Ribosomal-protein-alanine acetyltransferase from the Parcubacteria group posed a problem of mixed chemistry. At the site considered here, hydrophobic side chains lay among lysines, arginines and histidines, with exposed backbone and acidic residues along a neighboring loop. A 65-residue helical minibinder had to cover the greasy parts while leaving the polar groups with partners or with water. All structures and binding effects described here came from model predictions, and none was an experimental finding.

Target sequence: MFTAKSEICVHIRPMIRRDMVEVLETENENFEFPWSEDDFNRCFRQRKCFGMAAEFNELVVGFMIYKYHKNRLHLLNFAVSTEFRRRGVGRQMVEELIYKLLDQHLSHIMLKVRETNLAAQVFFRTLGFRAIAVLRDFYIETTEDAYLMQFQFPHDFKDDSFIPVSRISRFAR

Starting binder, the first baseline: MPFVDEFEKNASPEIRKVIERLRAQGPPKTQEELDEIVDILLDALIAFAEGSMSPEEFLEEYGLA

In silico complex, binder last:
């Protein structure tokens, strides 16, 4: 069955404790090996580990967990509610992460995706991520490989006040 | 750890030392431990390529000395 869906506009905000019911529902419907509530809580106890929720009409329709490490962002978990897939929720969440690179002067975003998850691989590639390594037998449950994917802005100077430079990167390039 | 074995094939002597010390900690048992190993190897690659840390400084900072 083919469906045409219009995009929605979501509000990306910090995750709060009340979101966990909807976050766990979204996690469990998206993954064969979902994070437990304890896995989420372990992340929130770490410095530099954060959660963001995508909100639409008072509903949590997506979430992401990410961690700052050195000058990098590591996207640790990322899911969109199945009811709201292909309506721009995932793109808006990734655009928020890319904005954080600019805002906080970070160099790139890293993530791992299962070799069998072709949809996620294509999704991140269309948003400018590139596979930079294959981690063989990385996933314990299945011995699947992981693709290590990276986003970074094109290698250009961004400050042209002292030297000739090309351009400043924009979202969705 | 097959991804570590692949990584080791073309690794510099400095990176091989890091791998040696990671193996000495015993086999990882959780996905979180595997993630940490990847993070440590990436950090080592960057630090040694940039010359920002000696191998000895790296091992000490990461608790692998």
């Amino acid at each position: 069955m083919f469906t045409a869906k219009s995009e929605i506009c979501v509000h990306i905000r910090p995750m709060i404790r009340r979101d966990m019911v909807e976050v766990l529902e979204t996690e469990n419907e998206n993954f064969e090996f979902p994070w437990s509530e304890d896995d989420f809580n372990r992340c929130f106890r770490q410095r530099k580990c954060f959660g963001m929720a995508a909100e639409f009409n008072e509903l949590v329709v997506g979430f992401m967990i990410y961690k700052y490490h050195k000058n990098r962002l590591h996207l640790l978990n990322f899911a969109v509610s199945t009811e709201f897939r292909r309506r721009g929720v995932g793109r808006q969440m990734v655009e928020e992460l890319i904005y954080k690179l600019l805002d906080q002067h970070l160099s790139h975003i890293m993530l791992k995706v299962r070799e069998t998850n072709l949809a996620a691989q294509v999704f991140f590639r269309t948003l400018g991520f590139r596979a930079i390594a294959v981690l063989r037998d990385f996933y314990i449950e299945t011995t699947e490989d992981a693709y290590l994917m990276q986003f970074q802005f094109p290698h250009d100077f961004k400050d042209d006040s002292f030297i000739p430079v090309s351009r400043i990167s924009r979202f969705a390039r | 750890m097959p991804f570590v074995d692949e990584f080791e094939k073309n690794a510099s002597p400095e990176i091989r030392k890091v791998i040696e010390r990671l193996r000495a900690q015993g086999p990882p048992k959780t996905q979180e431990e595997l993630d940490e190993i990847v993070d440590i190897l990436l950090d080592a690659l960057i630090a040694f390529a940039e010359g920002s840390m000696s191998p000895e400084e790296f091992l000490e900072e990461y608790g692998l000395a």

## Design 1: P2D/Q31I/V38D/E61Y

In the starting binder, P2 rested against target D137, and E61 grazed target K70. On binder helix 3, Q31 hydrogen-bonded to the backbone of target F138 and I140 and lay against F138 and Y139, while V38 nestled among target K112, L135 and F138.

P2D/Q31I/V38D/E61Y was predicted to bind far worse, and no reliable placement on the target emerged. Isoleucine could not supply glutamine's side-chain hydrogen bonds, and aspartate at 38 would have brought charge into a largely hydrophobic contact. Either was a plausible cause, but the four substitutions could not be separated.

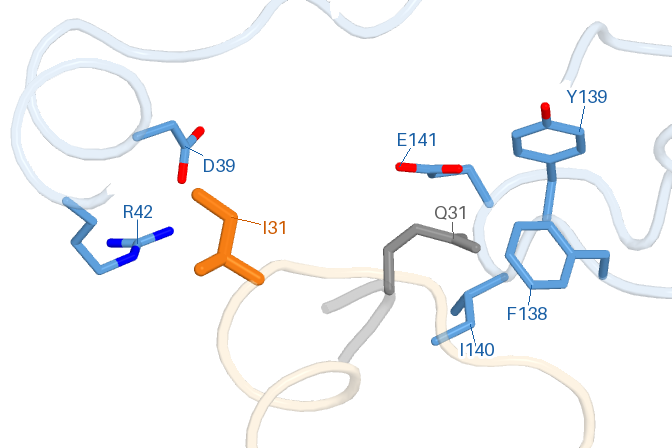
Q31I, with the variant laid onto the earlier pose near target F138, Y139 and I140; close-ups show the old side chain in gray, the new one in orange and target residues in blue. Here and below, any dashes link polar atoms that lie close in one sampled model; the description keeps to bonds found in a majority of the models.

## Design 2: L34A

Binder L34, on helix 3, contacted target F138 and I140. With L34A, the design was predicted to bind far better, and it became the baseline.

Alanine still touched F138 but no longer reached I140. On helix 1, binder F7 gained target L135, and E6 traded its contact and salt bridge with target R136 for a contact with A133. The salt bridge from binder E32 to target R42 disappeared. The leucine may have crowded the target loop, so that a smaller side chain let the binder settle more comfortably.

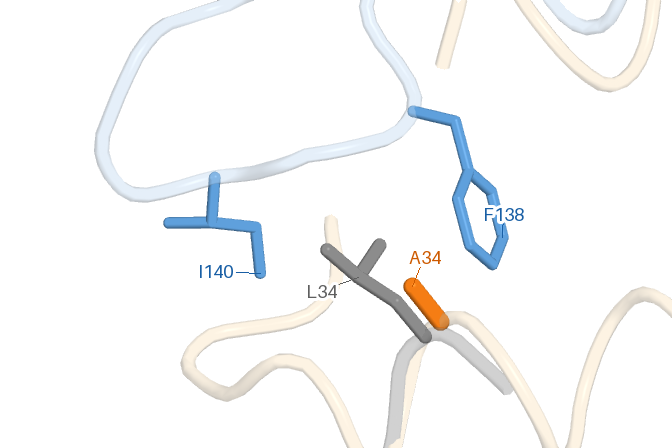
L34A beside target F138 and I140.

## Design 3: K9I/A34I/D43Q/Y62H

Binder K9 had no lasting target contact, A34 touched target F138, and Y62 only brushed target K70. D43, on helix 3, lay against target H69 and K70, with a hydrogen bond to H69 and a salt bridge to R72.

Binding was predicted to be far worse for K9I/A34I/D43Q/Y62H, which the model could not position with confidence. Restoring bulk at 34 and removing the charge that paired with R72 were both likely liabilities, though neither was isolated.

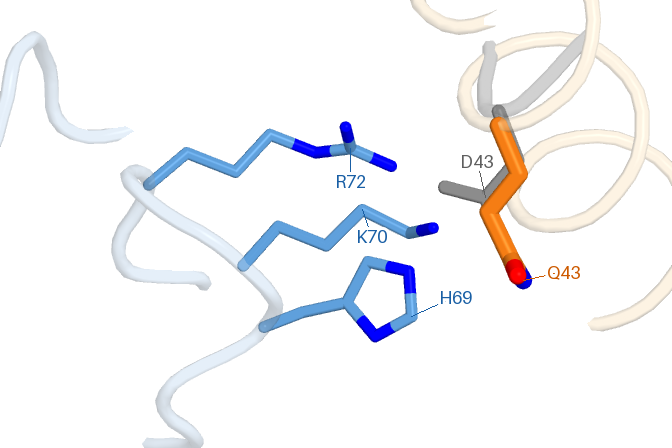
D43Q, with the variant laid onto the earlier pose, near target H69, K70 and R72.

## Design 4: I15M

Binder I15 sat on helix 2, without steady contact with the target. I15M was predicted to bind about as well as the baseline and was not kept. Methionine also stayed clear of the interface, which probably explained the tolerance. The bridge from binder E32 to target R42 returned without evident benefit.

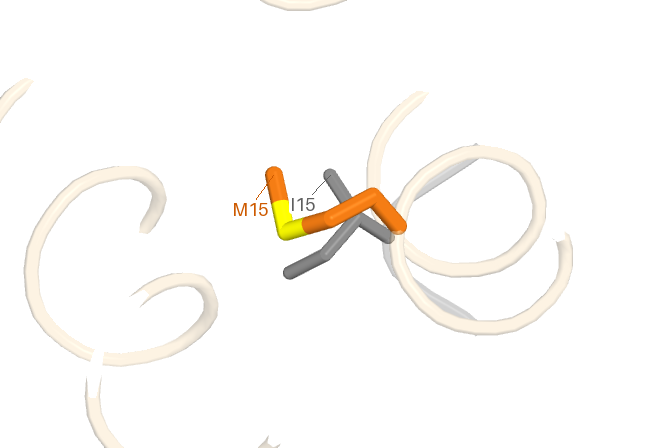
I15M, with no target residue close enough to draw.

## Design 5: P2W/D5Y/E6S/I46D

Three substitutions fell on binder helix 1, where P2 contacted target R136 and D137, D5 formed a salt bridge with R136, and E6 lay against A133. The fourth replaced I46 on helix 3, which grazed target R72.

P2W/D5Y/E6S/I46D was predicted to bind far worse. The pose shifted, all three new helix 1 residues made only glancing contacts, and binder Q31 lost its packing against target F138. D46 did form a salt bridge with R72, but the loosening of helix 1 apparently outweighed anything it offered.

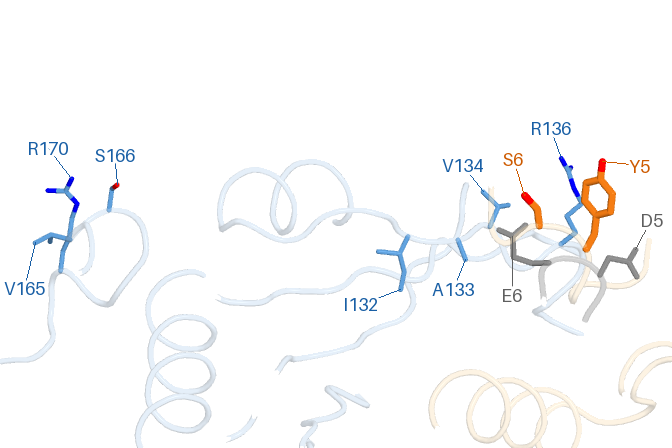
E6S and D5Y near target A133, V134 and R136.

## Design 6: Q31R

Binder Q31 held the target loop through hydrogen bonds to the backbone of F138 and I140, and it also touched F138 and Y139. On its own, Q31R was predicted to bind far worse.

Arginine kept contact with F138 but lost the hydrogen bonds and Y139, and it brought positive charge close to target R114. The bridge from binder E32 to target R42 reappeared. The position seemed to need a neutral amide suited to the loop's backbone, a reading also consistent with the design containing Q31I.

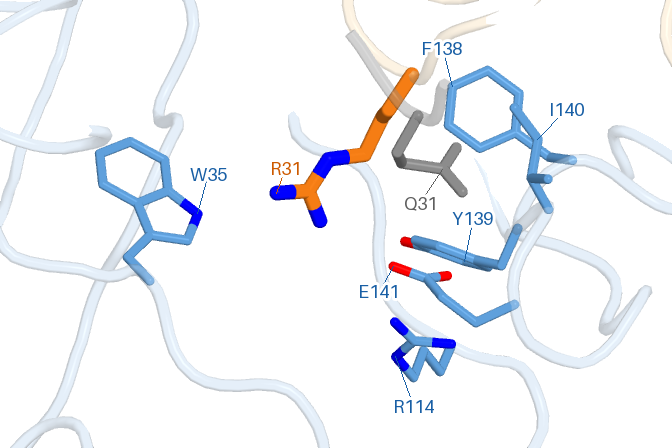
Q31R among target R114, F138, Y139 and I140.

## Design 7: F3M/D5S/P28A/L42V

Binder F3 lay against target L135 and F138, and its backbone hydrogen-bonded to that of R136, the residue with which D5 formed a salt bridge. P28, in a binder loop, brushed target I140, and L42 on helix 3 contacted target M110.

The model predicted far worse binding for F3M/D5S/P28A/L42V. In a shifted pose, M3 only skimmed target V134, and the backbone hydrogen bond and salt bridge were gone. Binder F7 took over from E6 against target A133. V42 touched M110 and R72, while A28 still brushed I140. Losing the aromatic anchor and its neighboring charge pair probably dislodged helix 1, although the individual effects were unresolved.

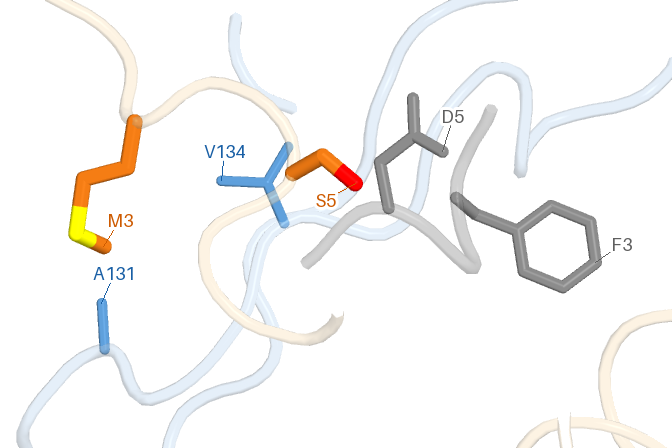
F3M and D5S near target A131 and V134, with the old binder laid onto the new pose.

## Design 8: E6L

Binder E6, on helix 1, rested against target A133. The single substitution E6L was predicted to bind far worse.

Leucine left A133 for F171 and A172 near the target's C terminus, and the bridge from binder E32 to target R42 formed again. The contacts did not readily explain so large a loss, but the added hydrophobic contact evidently did not make up for the glutamate.

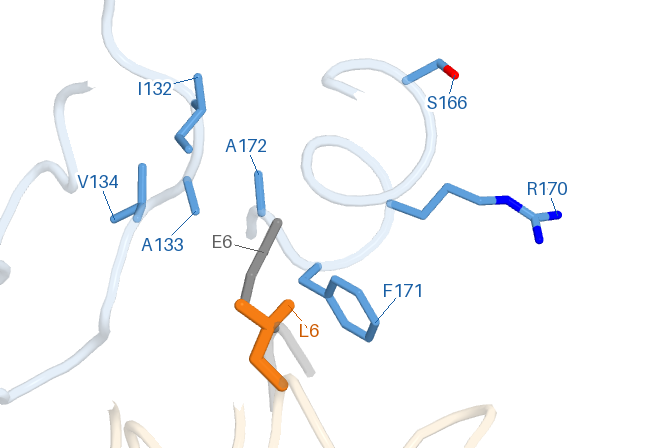
E6L near target A133, F171 and A172.

## Design 9: I46E

Binder I46, on helix 3, made only marginal contact with target R72. I46E was predicted to bind better and joined L34A in the baseline.

Glutamate formed a salt bridge with R72 and a hydrogen bond to target N71. An acid likely suited this polar edge better than a hydrocarbon. I46D had also paired with R72, but the accompanying helix 1 substitutions prevented a fair comparison of the two acids.

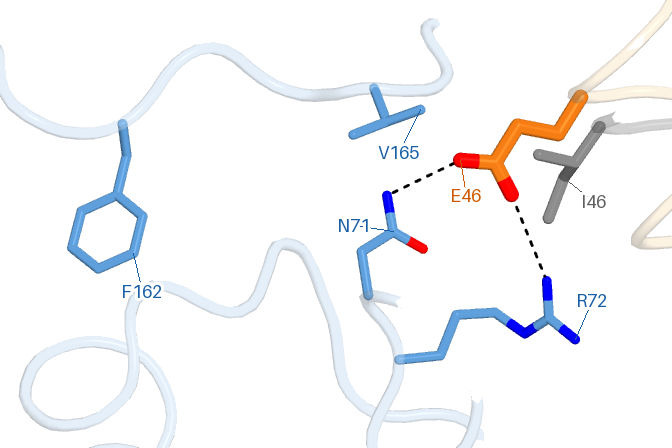
I46E beside target N71 and R72.

## Design 10: P2R/D5L/L42E/L45V

Binder P2 touched target R136 and D137, D5 paired with R136, and L42 lay against target M110 and L148. L45, also on helix 3, had no stable target contact.

P2R/D5L/L42E/L45V was predicted to bind worse. R2 formed a salt bridge with D137 but sat close to the like-charged R136, whose bridge to position 5 was gone. E42 made only faint contacts, and V45 made none that lasted. Binder E6 replaced F7 against target L135, and binder Y62 lost a hydrogen bond to target K70. The less favorable charges around R136 and the weaker hydrophobic packing at 42 may both have contributed.

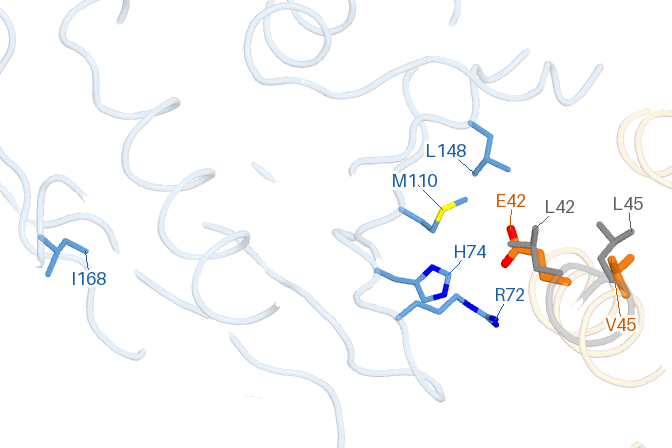
L42E and L45V near target R72, H74, M110 and L148.

## Design 11: I15M

I15M was tried again, now with E46 present and binder I15 still away from the interface. Predicted binding was essentially unchanged, and the baseline stayed. M15 found no target partner. The hydrogen bond from binder Y62 to target K70 dropped out, suggesting that it mattered little.

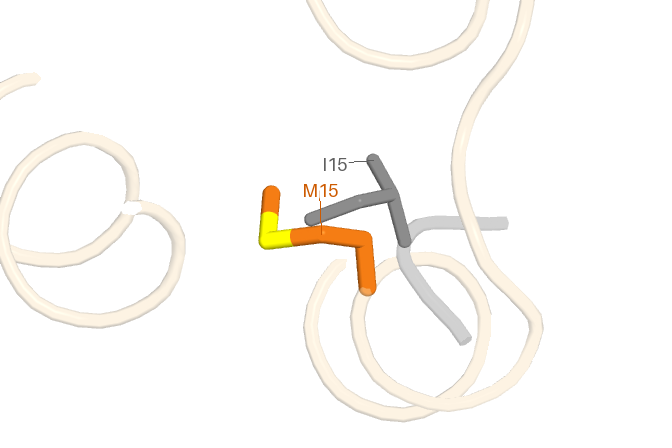
I15M, with no target residue within drawing range.

## Design 12: E50D

Binder E50, on helix 3, had no persistent contact with the target. E50D was predicted to bind about the same and was set aside. Aspartate made no steady contact either, so shortening the side chain while keeping its charge probably changed little.

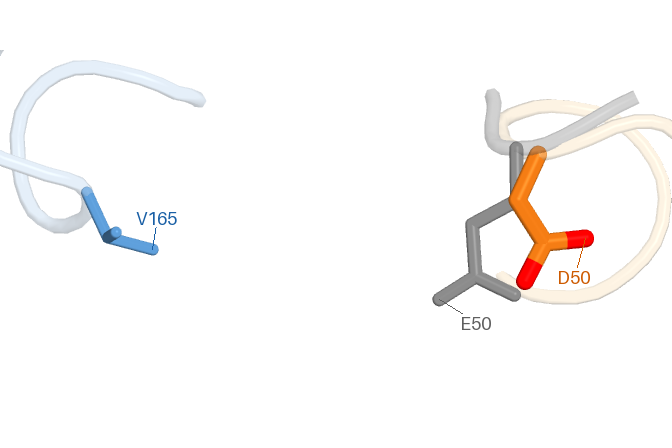
E50D with target V165.

## Design 13: D35E

Binder D35, on helix 3, formed a salt bridge with target K112 and touched F138. D35E was predicted to bind neither better nor worse, and aspartate was retained. Glutamate preserved both interactions and also lay along K112. Keeping the negative charge appeared to matter more than the exact side-chain length.

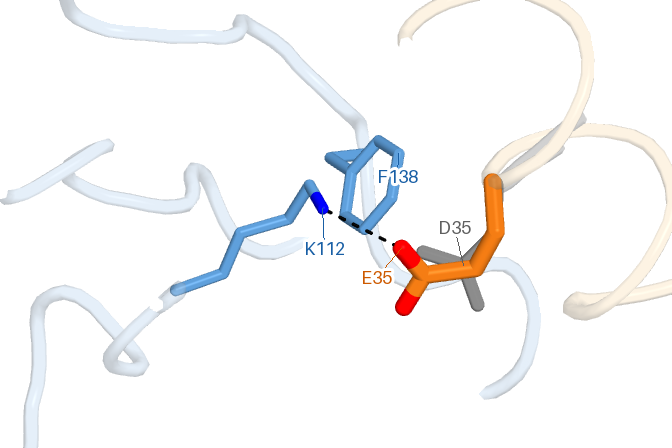
D35E beside target K112 and F138.

## Design 14: L41A/L45Q/E50D/P55L

Binder L41, L45 and E50 lay on helix 3 and P55 on helix 4, and none contacted the target consistently. Together, L41A/L45Q/E50D/P55L were predicted to bind better, and all four entered the baseline.

None of the new residues made steady target contact, but binder P28 now settled against target I140. The contacts left the gain largely unexplained, and an adjustment within the binder's own fold was one possibility. E50D had been neutral alone, while the other three were not tested separately.

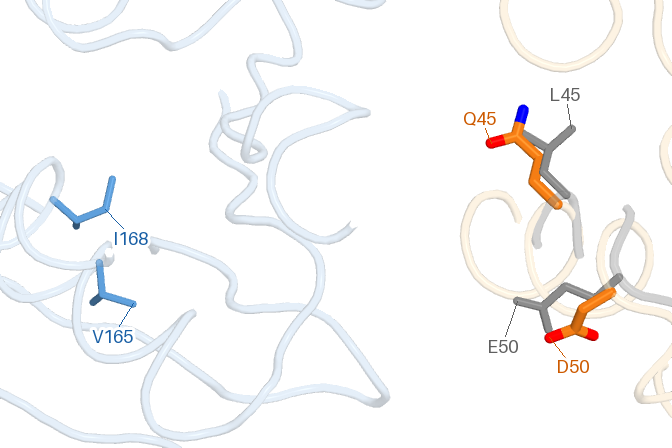
L45Q and E50D with target V165 and I168.

## Design 15: D35E

D35E was revisited on the new baseline, where binder D35 still paired with target K112. Once more, the design was predicted to bind about equally well, and the substitution was not kept. E35 retained the salt bridge and added packing against K112 and F138, again suggesting that either acid could serve.

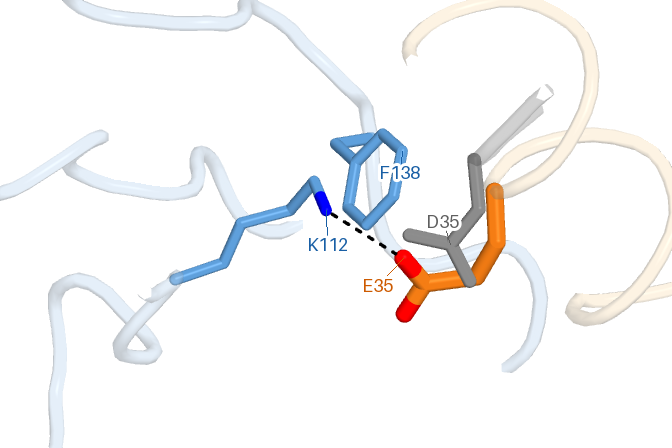
D35E next to target K112 and F138.

## Design 16: P2R/F3W/E6S/L42K

Binder P2 contacted target R136 and D137, while F3 lay against L135 and F138 with a backbone hydrogen bond to R136. Binder E6 touched target A133, and L42 touched M110.

P2R/F3W/E6S/L42K was predicted to bind far worse. W3 preserved the phenylalanine's interactions and K42 still reached M110, but R2 and S6 only grazed the target. Binder Q31 gained packing against F138, while the bridge from D5 to R136 and the contact from P28 to I140 were lost. A looser helix 1 and two positive charges added against an already basic surface were plausible causes, though no substitution was isolated.

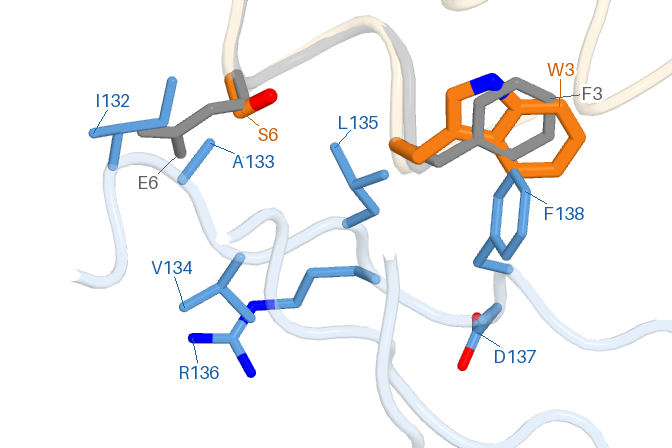
F3W and E6S near target A133, V134, L135, R136 and F138.

## The resulting binder

The best overall was design 14, which carried L34A/L41A/L45Q/I46E/E50D/P55L relative to the start. It was predicted to bind far better than the starting binder, with a confidently modelled interface.

Final sequence: MPFVDEFEKNASPEIRKVIERLRAQGPPKTQEEADEIVDIALDAQEAFADGSMSLEEFLEEYGLA

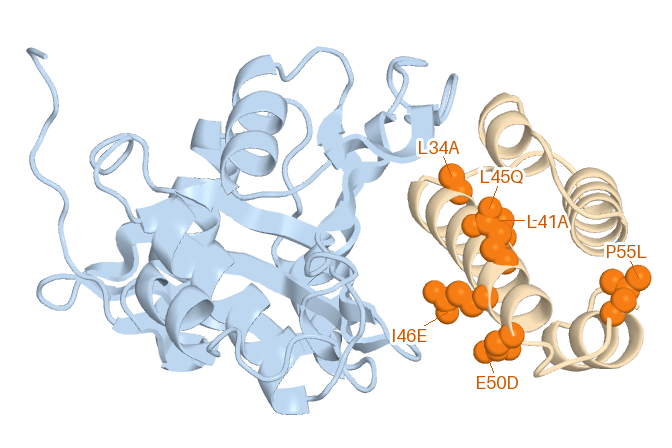
The whole final complex, with the target in pale blue, the binder in pale orange and side chains that differ from the start as orange spheres.

## What the target wanted

The predictions favored a hydrophobic center bordered by acids. Binder F3, F7 and V38 covered target L135, with F3 and V38 also meeting F138, and L42 rested against M110. At the target loop, the preferred combination was a small side chain at binder position 34 and glutamine at 31 to hydrogen-bond with the backbone. Binder P2 and the backbone of F3 held helix 1 against target R136, and glutamate was preferred to leucine at position 6.

Around this center, binder D5 paired with target R136, D35 with K112, D39 with K67, and both D43 and E46 with R72. Position 35 accepted either acid, while the bridge from binder E32 to target R42 came and went without tracking the outcome.

The clearest things to avoid in the predictions were leucine at 34 or 6 and arginine at 31. Charged residues at 38 or 42, removal of the acids at 5 or 43, and replacement of P2 or F3 also accompanied worse predicted binding, but only in combinations, so those cautions were less certain.